The target is the enamine deaminase RidA from Streptomyces.

Target sequence: MERTAVNPVTWSVEMGFNQGEVVSGHTRTLYISGQTAMNADGKPQHDGDMPAQLALSVGNLEAVLGEAGMSLAHLVRLNVYTTDVDLVFQHYGVLAARLGAAGVAPTTTMLGVTRLAIPGQMVELEGTAVA

Starting nanobody, numbered sequentially along the chain: QVQLVESGGGVVQAGGSLRLSCAASGSFVMYLKMAWYRQAPGNVRRLVAAISITGNKINYEDSVRGRFTISRDNAENTVSLQMNSLKPEDTAIYYCNVYYWIIRSGEKADSWGQGTQVTVSS

Backbone model:
């Protein structure tokens, strides 16, 4: 499997994401449902606490990857949905450090939404991984 | 505006250690890079160490490589400089610098701390 970053501009690399990525020769694709700050019993955690919701959402993303025999290192695409874009940007270093430690800069879209499906949840992470 | 609070400076004997800390506070900013600079008397302010938001890109001035370690805590927006094996030539005012994205304007800017004195005696 080969992964080639495509960056006609480089401003996004400073934030920890590539403008594009070509993936060739992979044999498995994992589509990951949106992950929020839910515990193992499906109960929302960390109401009002964006950095804690980001940390747990990344942790839940990692758990799905792990069950598939993958890690954050296999992540090629990340979507970030939030009720407060400014607040996610304020705490973006939480997400960026986790991705950086895994050595990945997935292509990323962040969008503000009116609300997430679960009350009190302010951020949701949707990923695609390949191996 | 981003405000920076530096701490950890002081007087230490050659061979000793100090840890500098800097806490950044500001609304609606993303801290892209955090850094330490230093300025000895009669000299220009020079980069000592810098660390990116991902933690993957770390730069050191050659004279401190292997002796100083920069780290950052993105949850607390704090950057630290562990200074070991200190030498008299490390004597300087150390300045915290943050380079940040201003979310609402899309502009990038930097801010400087007031500086903390480090004095290494022989």
């Amino acid at each position: 499997m080969e992964r080639t970053a495509v960056n006609p501009v480089t401003w996004s690399v400073e934030m920890g994401f590539n403008q594009g990525e070509v993936v060739s020769g992979h044999t498995r694709t994992l589509y990951i449902s949106g992950q929020t700050a839910m515990n193992a019993d499906g109960k929302p955690q960390h109401d009002g606490d964006m950095p804690a919701q980001l940390a747990l959402s990344v942790g839940n993303l990692e758990a799905v990857l792990g069950e598939a025999g993958m890690s954050l290192a296999h992540l090629v695409r990340l979507n970030v949905y939030t009720t407060d874009v400014d607040l996610v940007f304020q705490h973006y270093g939480v997400l960026a450090a986790r991705l950086g430690a895994a050595g990945v800069a997935p292509t990323t879209t962040m969008l503000g939404v009116t609300r997430l499906a679960i009350p009190g949840q302010m951020v949701e992470l949707e990923g695609t991984a390949v191996a | 505006q981003v405000q920076l609070v530096e701490s950890g400076g002081g007087v230490v004997q050659a061979g000793g250690s100090l840890r500098l800390s800097c806490a950044a506070s500001g609304s609606f900013v993303m801290y892209l890079k955090m850094a330490w600079y230093r300025q000895a008397p009669g000299n220009v302010r020079r980069l000592v160490a810098a660390i990116s938001i991902t933690g993957n890109k770390i730069n050191y001035e050659d004279s401190v490589r292997g002796r100083f370690t920069i780290s950052r805590d993105n949850a607390e927006n704090t950057v630290s400089l562990q200074m070991n094996s200190l030498k008299p030539e490390d004597t300087a005012i150390y300045y915290c610098n943050v380079y940040y994205w201003i979310i609402r304007s899309g502009e990038k800017a930097d801010s400087w701390g007031q500086g903390t004195q480090v004095t290494v005696s022989s």

All structures and binding effects described here are computed predictions, not laboratory measurements.

## Step 1: Ile53→Asp

The thing to know about Ile53→Asp is that it is predicted to weaken binding relative to the starting design, our first template. Ile53, in CDR2, rests against the target's Met15, Gly93 and Ala96, whereas the aspartate variant cannot be placed reliably. Burying a carboxylate against this nonpolar patch is probably costly. We keep isoleucine.

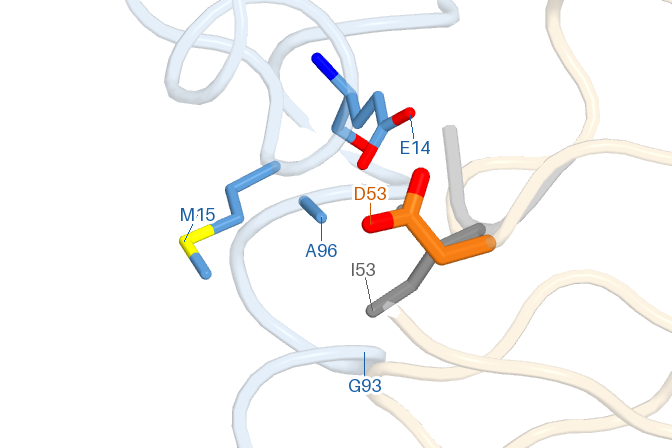
Ile53→Asp overlaid on the earlier pose near target Glu14, Met15, Gly93 and Ala96, with the old side chain gray, the new one orange and target residues blue. Here and below, any dashes link polar atoms that lie close in one sampled model; the description keeps to bonds found in a majority of the models.

## Step 2: Ser27→Pro

The Ser27→Pro substitution reduces predicted affinity. Ser27, in CDR1, only grazes the target's Gln90, yet with proline there is no dependable binding pose. So faint a contact hardly explains that; proline may restrict the loop's backbone unfavorably. Serine stays.

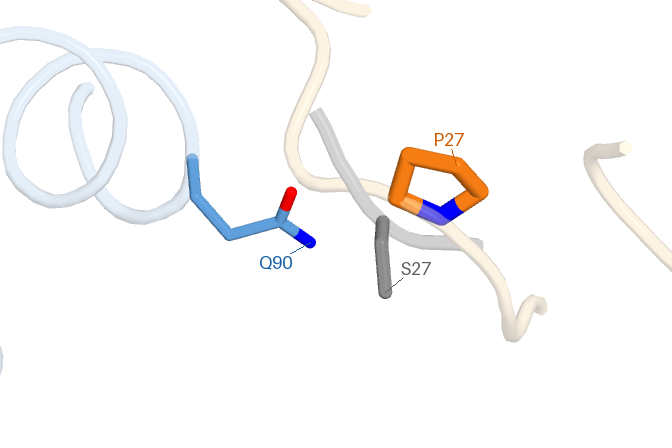
Ser27→Pro overlaid on the earlier pose beside target Gln90.

## Step 3: Leu32→Val/Ile103→Leu

The modelled interface after Leu32→Val/Ile103→Leu is less stable. In the template, Leu32 of CDR1 brushes the target's Glu14 and Met15, and Ile103 of CDR3 lies against its Phe89. Both substitutions preserve hydrophobicity while moving a branch point, yet the variant finds no convincing placement. We cannot tell which is responsible, and neither is kept.

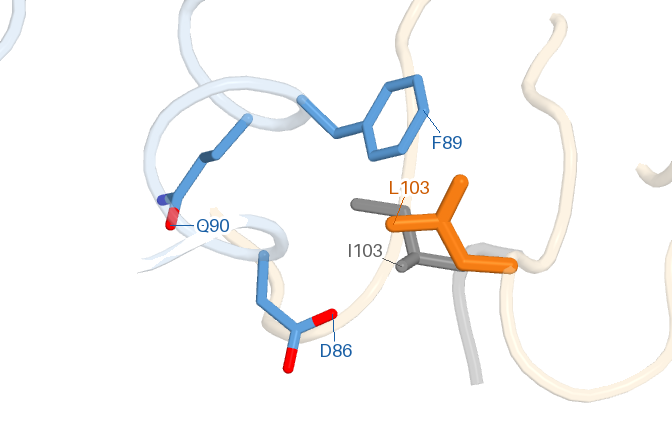
Ile103→Leu with target Asp86, Phe89 and Gln90.

## Step 4: Phe28→Ser

For the binder carrying Phe28→Ser, predicted association is favored over the template. The CDR1 phenylalanine pressed against the target's Asp86; serine hydrogen-bonds to it instead. A small polar group plausibly suits a carboxylate better than a bulky ring does. Elsewhere, binder Leu32, Ile53 and Asn74 gain packing against target Met15, Tyr92 and Val94, respectively, suggesting a closer fit overall. This becomes the template.

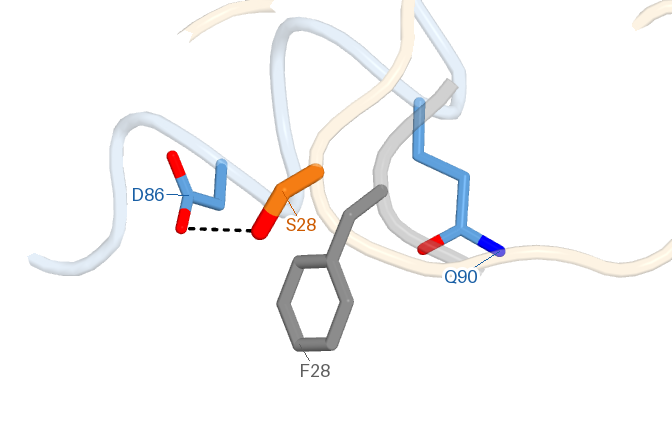
Phe28→Ser with target Asp86 and Gln90.

## Step 5: Ile53→Leu/Thr54→Arg

With Ile53→Leu/Thr54→Arg in place, the binder is expected to bind better. Leu53 keeps the target's Met15 and Ala96 but gives up Tyr92 and Gly93. Its CDR2 neighbor Thr54 only skimmed the target, whereas arginine lies along Gly16, Ala96 and Gly100 and hydrogen-bonds to the backbone of Val104. Binder Asn56 loses its hydrogen bond to the target's Gly100 backbone, while framework Asn74 gains a backbone hydrogen bond to target His91.

Arginine's reach is an attractive explanation, but this step cannot divide the credit. Both substitutions enter the template.

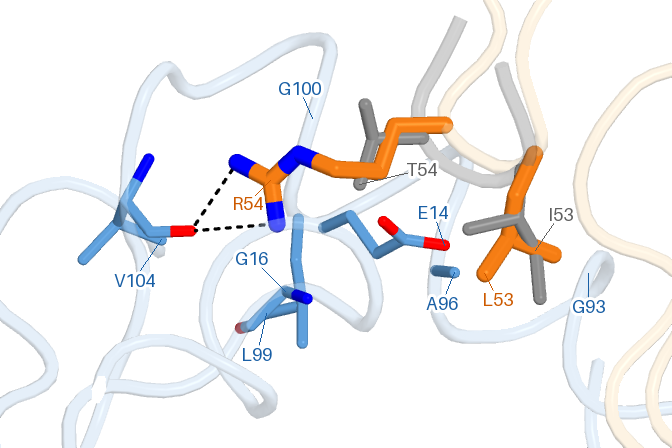
Ile53→Leu/Thr54→Arg with target Glu14, Gly16, Gly93, Ala96, Leu99, Gly100 and Val104.

## Step 6: Leu32→Ala

Leu32→Ala leaves predicted affinity about where it was. Leucine's light contact with the target's Glu14 and Met15 disappears, and binder Trp101 now meets Glu14. Binder Leu53 loses target Met15, and the Asn74 bond to target His91 goes too. The leucine side chain at 32 seems to contribute little, but with nothing gained the template stands.

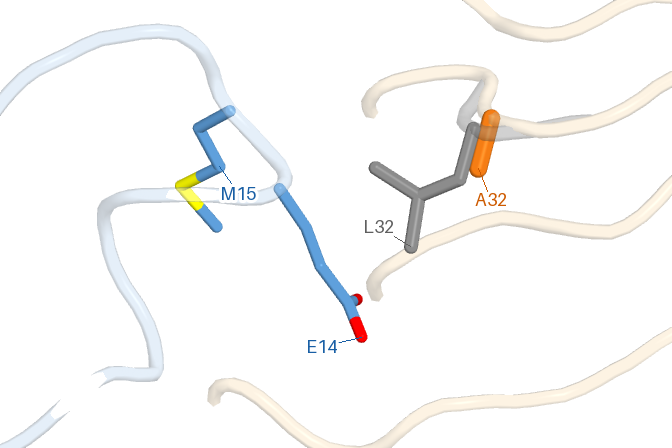
Leu32→Ala with target Glu14 and Met15.

## Step 7: Lys108→Glu

Lys108→Glu leaves the modelled interaction essentially alone. That is surprising, because a CDR3 salt bridge to the target's Glu14 gives way to neighboring negative charges. Binder Ile103 picks up target Asp86, while Asn74 again loses its bond to target His91. Perhaps solvent screens the charges, making both attraction and repulsion weak. Lysine remains.

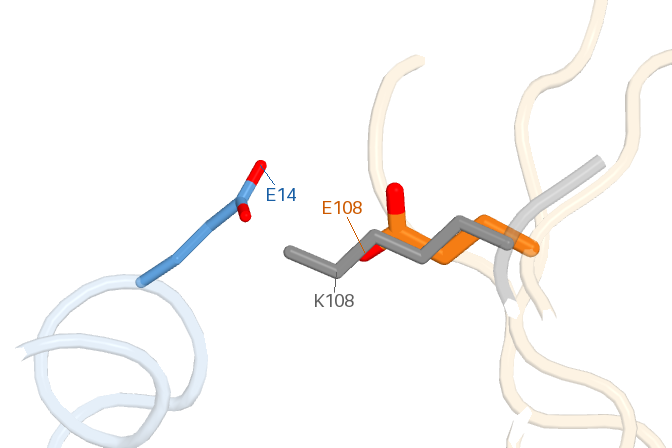
Lys108→Glu beside target Glu14.

## Step 8: Leu53→His/Lys108→Arg

The Leu53→His/Lys108→Arg pair sharply reduces predicted affinity. The template has Leu53 against the target's Met15 and Ala96 and Lys108 paired with its Glu14; the variant has no trustworthy pose. Arginine preserves the charge at a position that tolerated reversal, so I suspect the polar histidine ring, although the pairing prevents a firm assignment. Both are dropped.

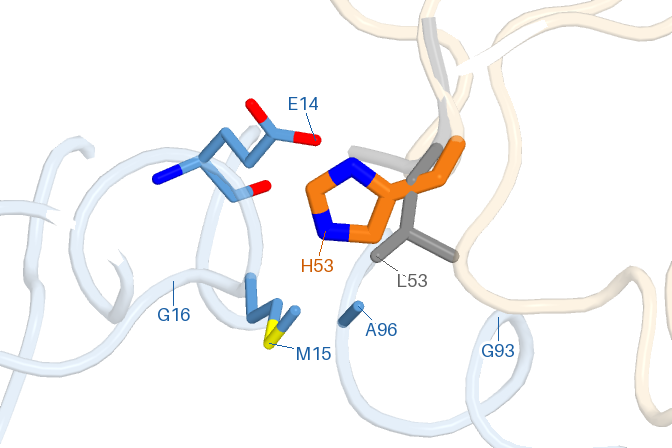
Leu53→His overlaid on the earlier pose near target Glu14, Met15, Gly16, Gly93 and Ala96.

## Step 9: Leu53→Phe

After Leu53→Phe, the interface is predicted to be less stable. Phenylalanine reaches the same target residues as leucine, Met15 and Ala96, though the binder's Asn74 bond to target His91 is lost. That bond also vanished in neutral variants, so it is a poor explanation. More likely, a broad, flat ring fits here less well than a branched aliphatic chain. Leucine stays.

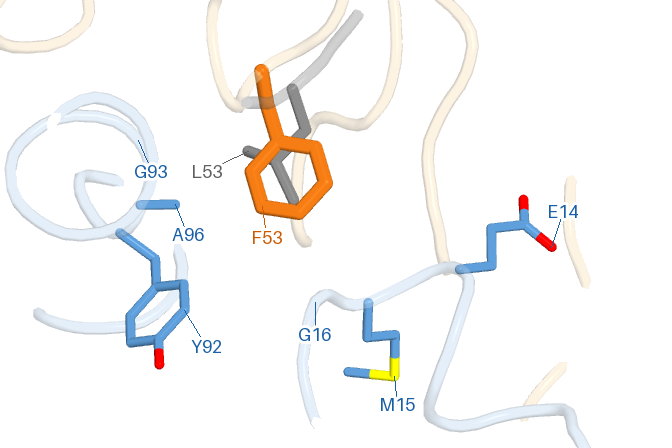
Leu53→Phe with target Glu14, Met15, Gly16, Tyr92, Gly93 and Ala96.

## Step 10: Leu32→Gly/Leu53→Asp

For the binder carrying Leu32→Gly/Leu53→Asp, computed association is strongly disfavored relative to the template. Leu32 had grazed the target's Glu14 and Met15, and Leu53 had covered Met15 and Ala96; now no reliable pose emerges. Aspartate at 53 was already unfavorable alone, and glycine may add harm by loosening the end of CDR1. Neither is carried forward.

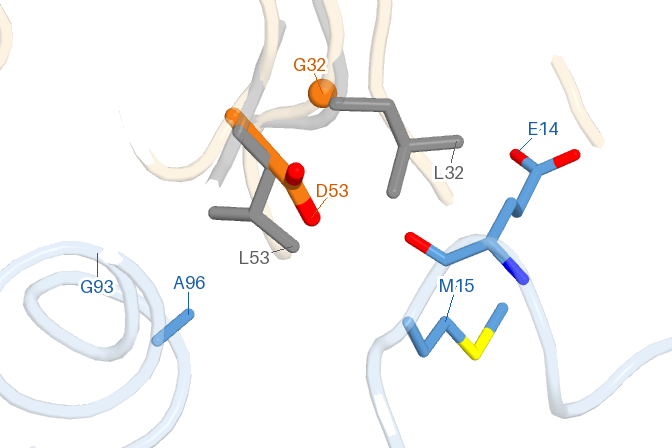
Leu32→Gly/Leu53→Asp overlaid on the earlier pose near target Glu14, Met15, Gly93 and Ala96.

## Step 11: Tyr31→Gly

With Tyr31→Gly in place, the binder is predicted to bind less well. Tyrosine makes only glancing contact with the target's Gln90, and glycine makes nothing lasting. In the binder's framework, Ala75 comes away from target Pro51 and Asn74 loses its bond to target His91. Tyr31 may therefore help shape CDR1 and seat the adjacent framework loop. It is retained.

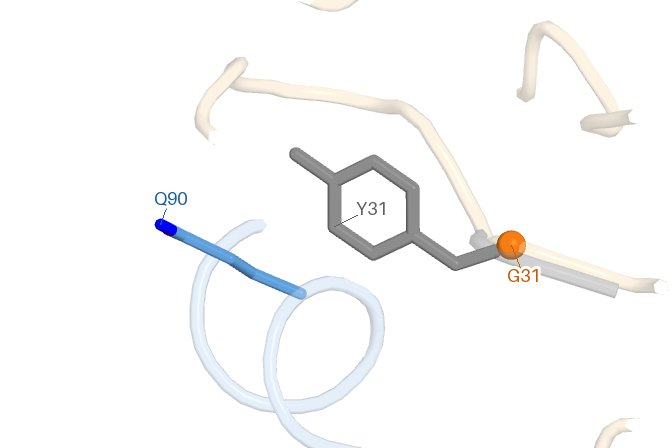
Tyr31→Gly beside target Gln90.

## Step 12: Ser28→Ala

Predicted affinity is roughly retained with Ser28→Ala. The hydrogen bond to the target's Asp86 dwindles to a faint touch, and the binder's Asn74 bond to target His91 disappears. This refines step 4: since the hydroxyl is dispensable, that gain probably came mostly from removing phenylalanine's bulk. The template keeps serine.

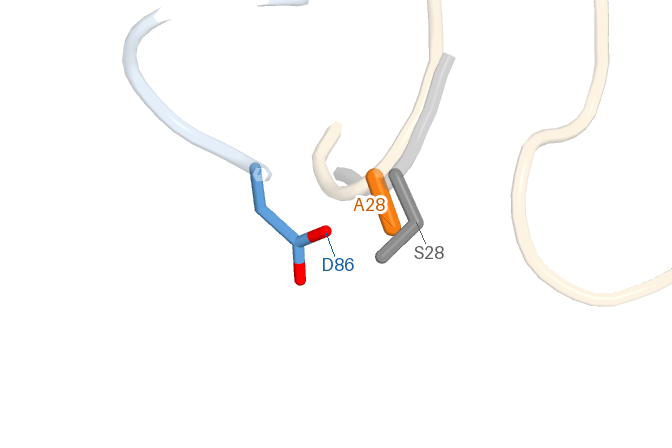
Ser28→Ala beside target Asp86.

## Step 13: Trp101→Pro

Trp101→Pro greatly weakens the predicted interaction. The CDR3 tryptophan spans the target's Trp11 and Met15, while proline reaches only Met15. Binder Leu32 gains target Glu14, but Leu53, Asn74 and Ala75 lose contacts with target Met15, His91 and Pro51, respectively. Losses this widespread suggest that removing the indole, constraining the backbone, or both, unsettles the whole binding face. Tryptophan stays.

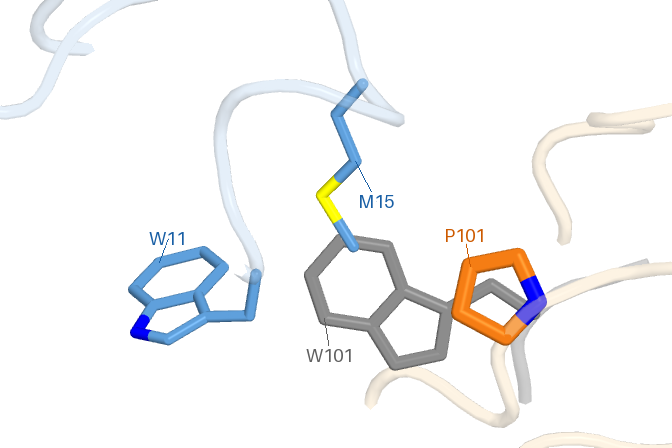
Trp101→Pro with target Trp11 and Met15.

## Step 14: Arg54→His

The Arg54→His substitution lowers expected affinity. Histidine still sits against the target's Gly16, Ala96 and Gly100, but the hydrogen bond to the Val104 backbone is gone. With the packing partners unchanged, arginine's advantage plausibly lies in carrying a hydrogen-bond donor far enough to reach that backbone. We keep it.

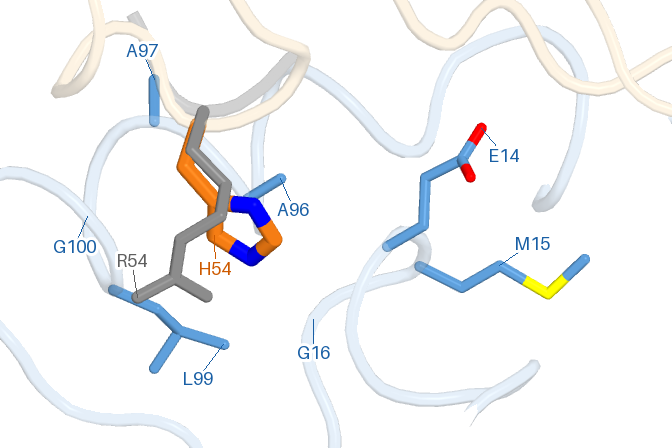
Arg54→His with target Glu14, Met15, Gly16, Ala96, Ala97, Leu99 and Gly100.

## Step 15: Ser28→Phe/Arg54→Thr

The modelled interface after Ser28→Phe/Arg54→Thr is much less stable. Phe28 trades the hydrogen bond to the target's Asp86 for packing, and Thr54 keeps target Ala96 and Gly100 but loses Gly16 and Val104. Binder Gly26 gains a backbone hydrogen bond to target Gln90, and binder Arg104 forms a salt bridge with Asp86. However, framework Asn74 and Ala75 lose their hold on target His91, Val94 and Pro51.

This variant is simply the starting design with Leu53, so leucine alone evidently cannot sustain the earlier gains. The template stands.

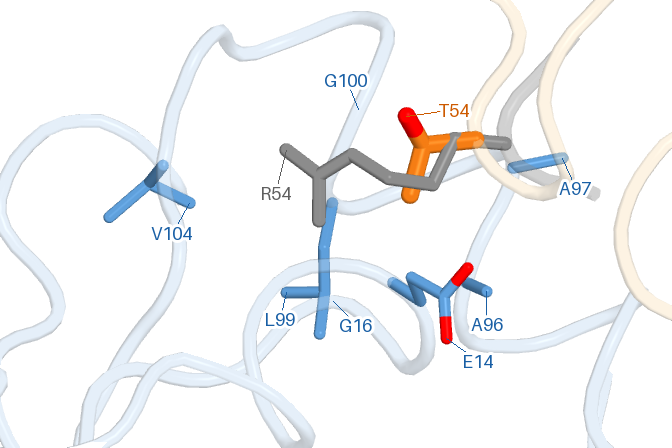
Arg54→Thr with target Glu14, Gly16, Ala96, Ala97, Leu99, Gly100 and Val104.

## Step 16: Ile103→Pro/Ala109→Gly

With Ile103→Pro/Ala109→Gly, predicted association is favored over the template. Proline lies against the target's Phe89 just as isoleucine did, position 109 has no persistent target contact before or after, and binder Asn74 loses its bond to target His91. The contacts do not explain the gain. Proline might organize CDR3 while glycine eases its backbone geometry, but their contributions are unresolved. Both join the template.

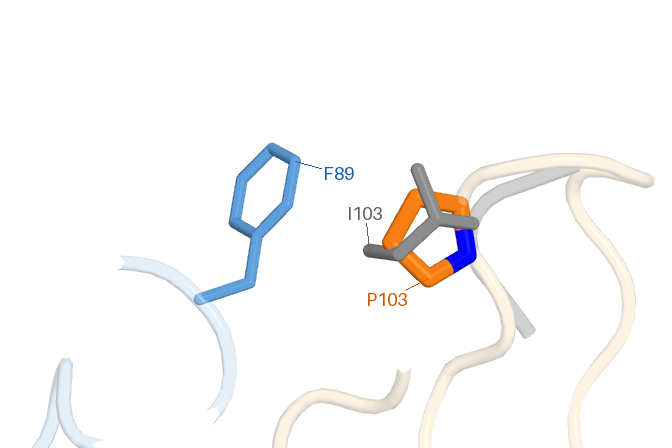
Ile103→Pro beside target Phe89.

## Step 17: Pro103→Met

With Pro103→Met in place, the binder is expected to bind less well. Methionine also contacts the target's Phe89, so merely supplying a hydrophobic partner seems insufficient. With Gly109 present, proline's compact, rigid ring probably serves the loop better than a long, flexible chain. Proline is kept.

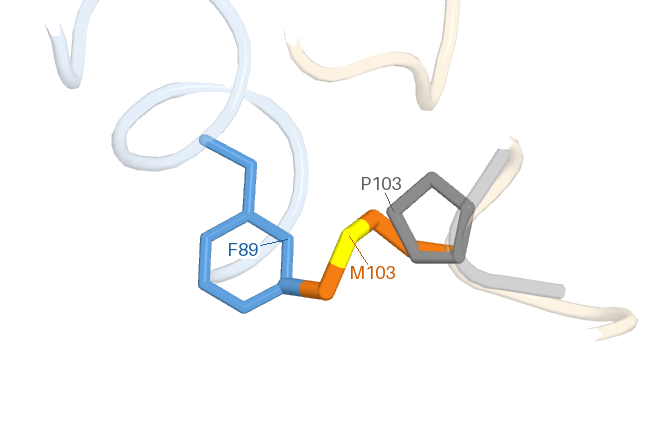
Pro103→Met beside target Phe89.

## The resulting design

The best design is the template from step 16, carrying Phe28→Ser/Ile53→Leu/Thr54→Arg/Ile103→Pro/Ala109→Gly. It is predicted to bind far better than the starting nanobody, with moderate confidence in the modelled interface.

Final sequence: QVQLVESGGGVVQAGGSLRLSCAASGSSVMYLKMAWYRQAPGNVRRLVAAISLRGNKINYEDSVRGRFTISRDNAENTVSLQMNSLKPEDTAIYYCNVYYWIPRSGEKGDSWGQGTQVTVSS

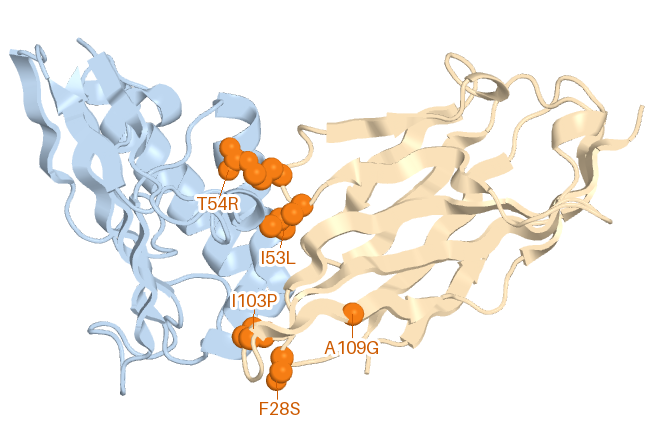
The final complex, with the target pale blue, the binder pale orange and side chains that differ from the start shown as orange spheres.

## What this target wants from a binder

The predictions favor nonpolar coverage of the target's mostly helical patch of Met15, Phe89, Tyr92 and Ala96, supplied by binder Met30, Leu53, Trp101 and Pro103. Position 53 does best with a branched aliphatic side chain, 101 with tryptophan rather than proline, and 103 with proline, accompanied by Gly109. Met30 was never varied.

Around that core, they favor arginine at binder position 54, long enough to reach the target's Val104 backbone, and a small residue at 28, facing target Asp86. Binder Val29 and framework Asn74, Ala75 and Asn77 add hydrogen bonds to target Gln90, Gly93 and His91, though none was tested by substitution. The salt bridge from binder Lys108 to target Glu14 appears optional.

On the binder, the predictions argue against charge or aromatic rings at 53, bulk at 28 and shorter side chains at 54. They also disfavor proline at 27 and glycine at 31, where even residues with little target contact seem to matter for loop shape.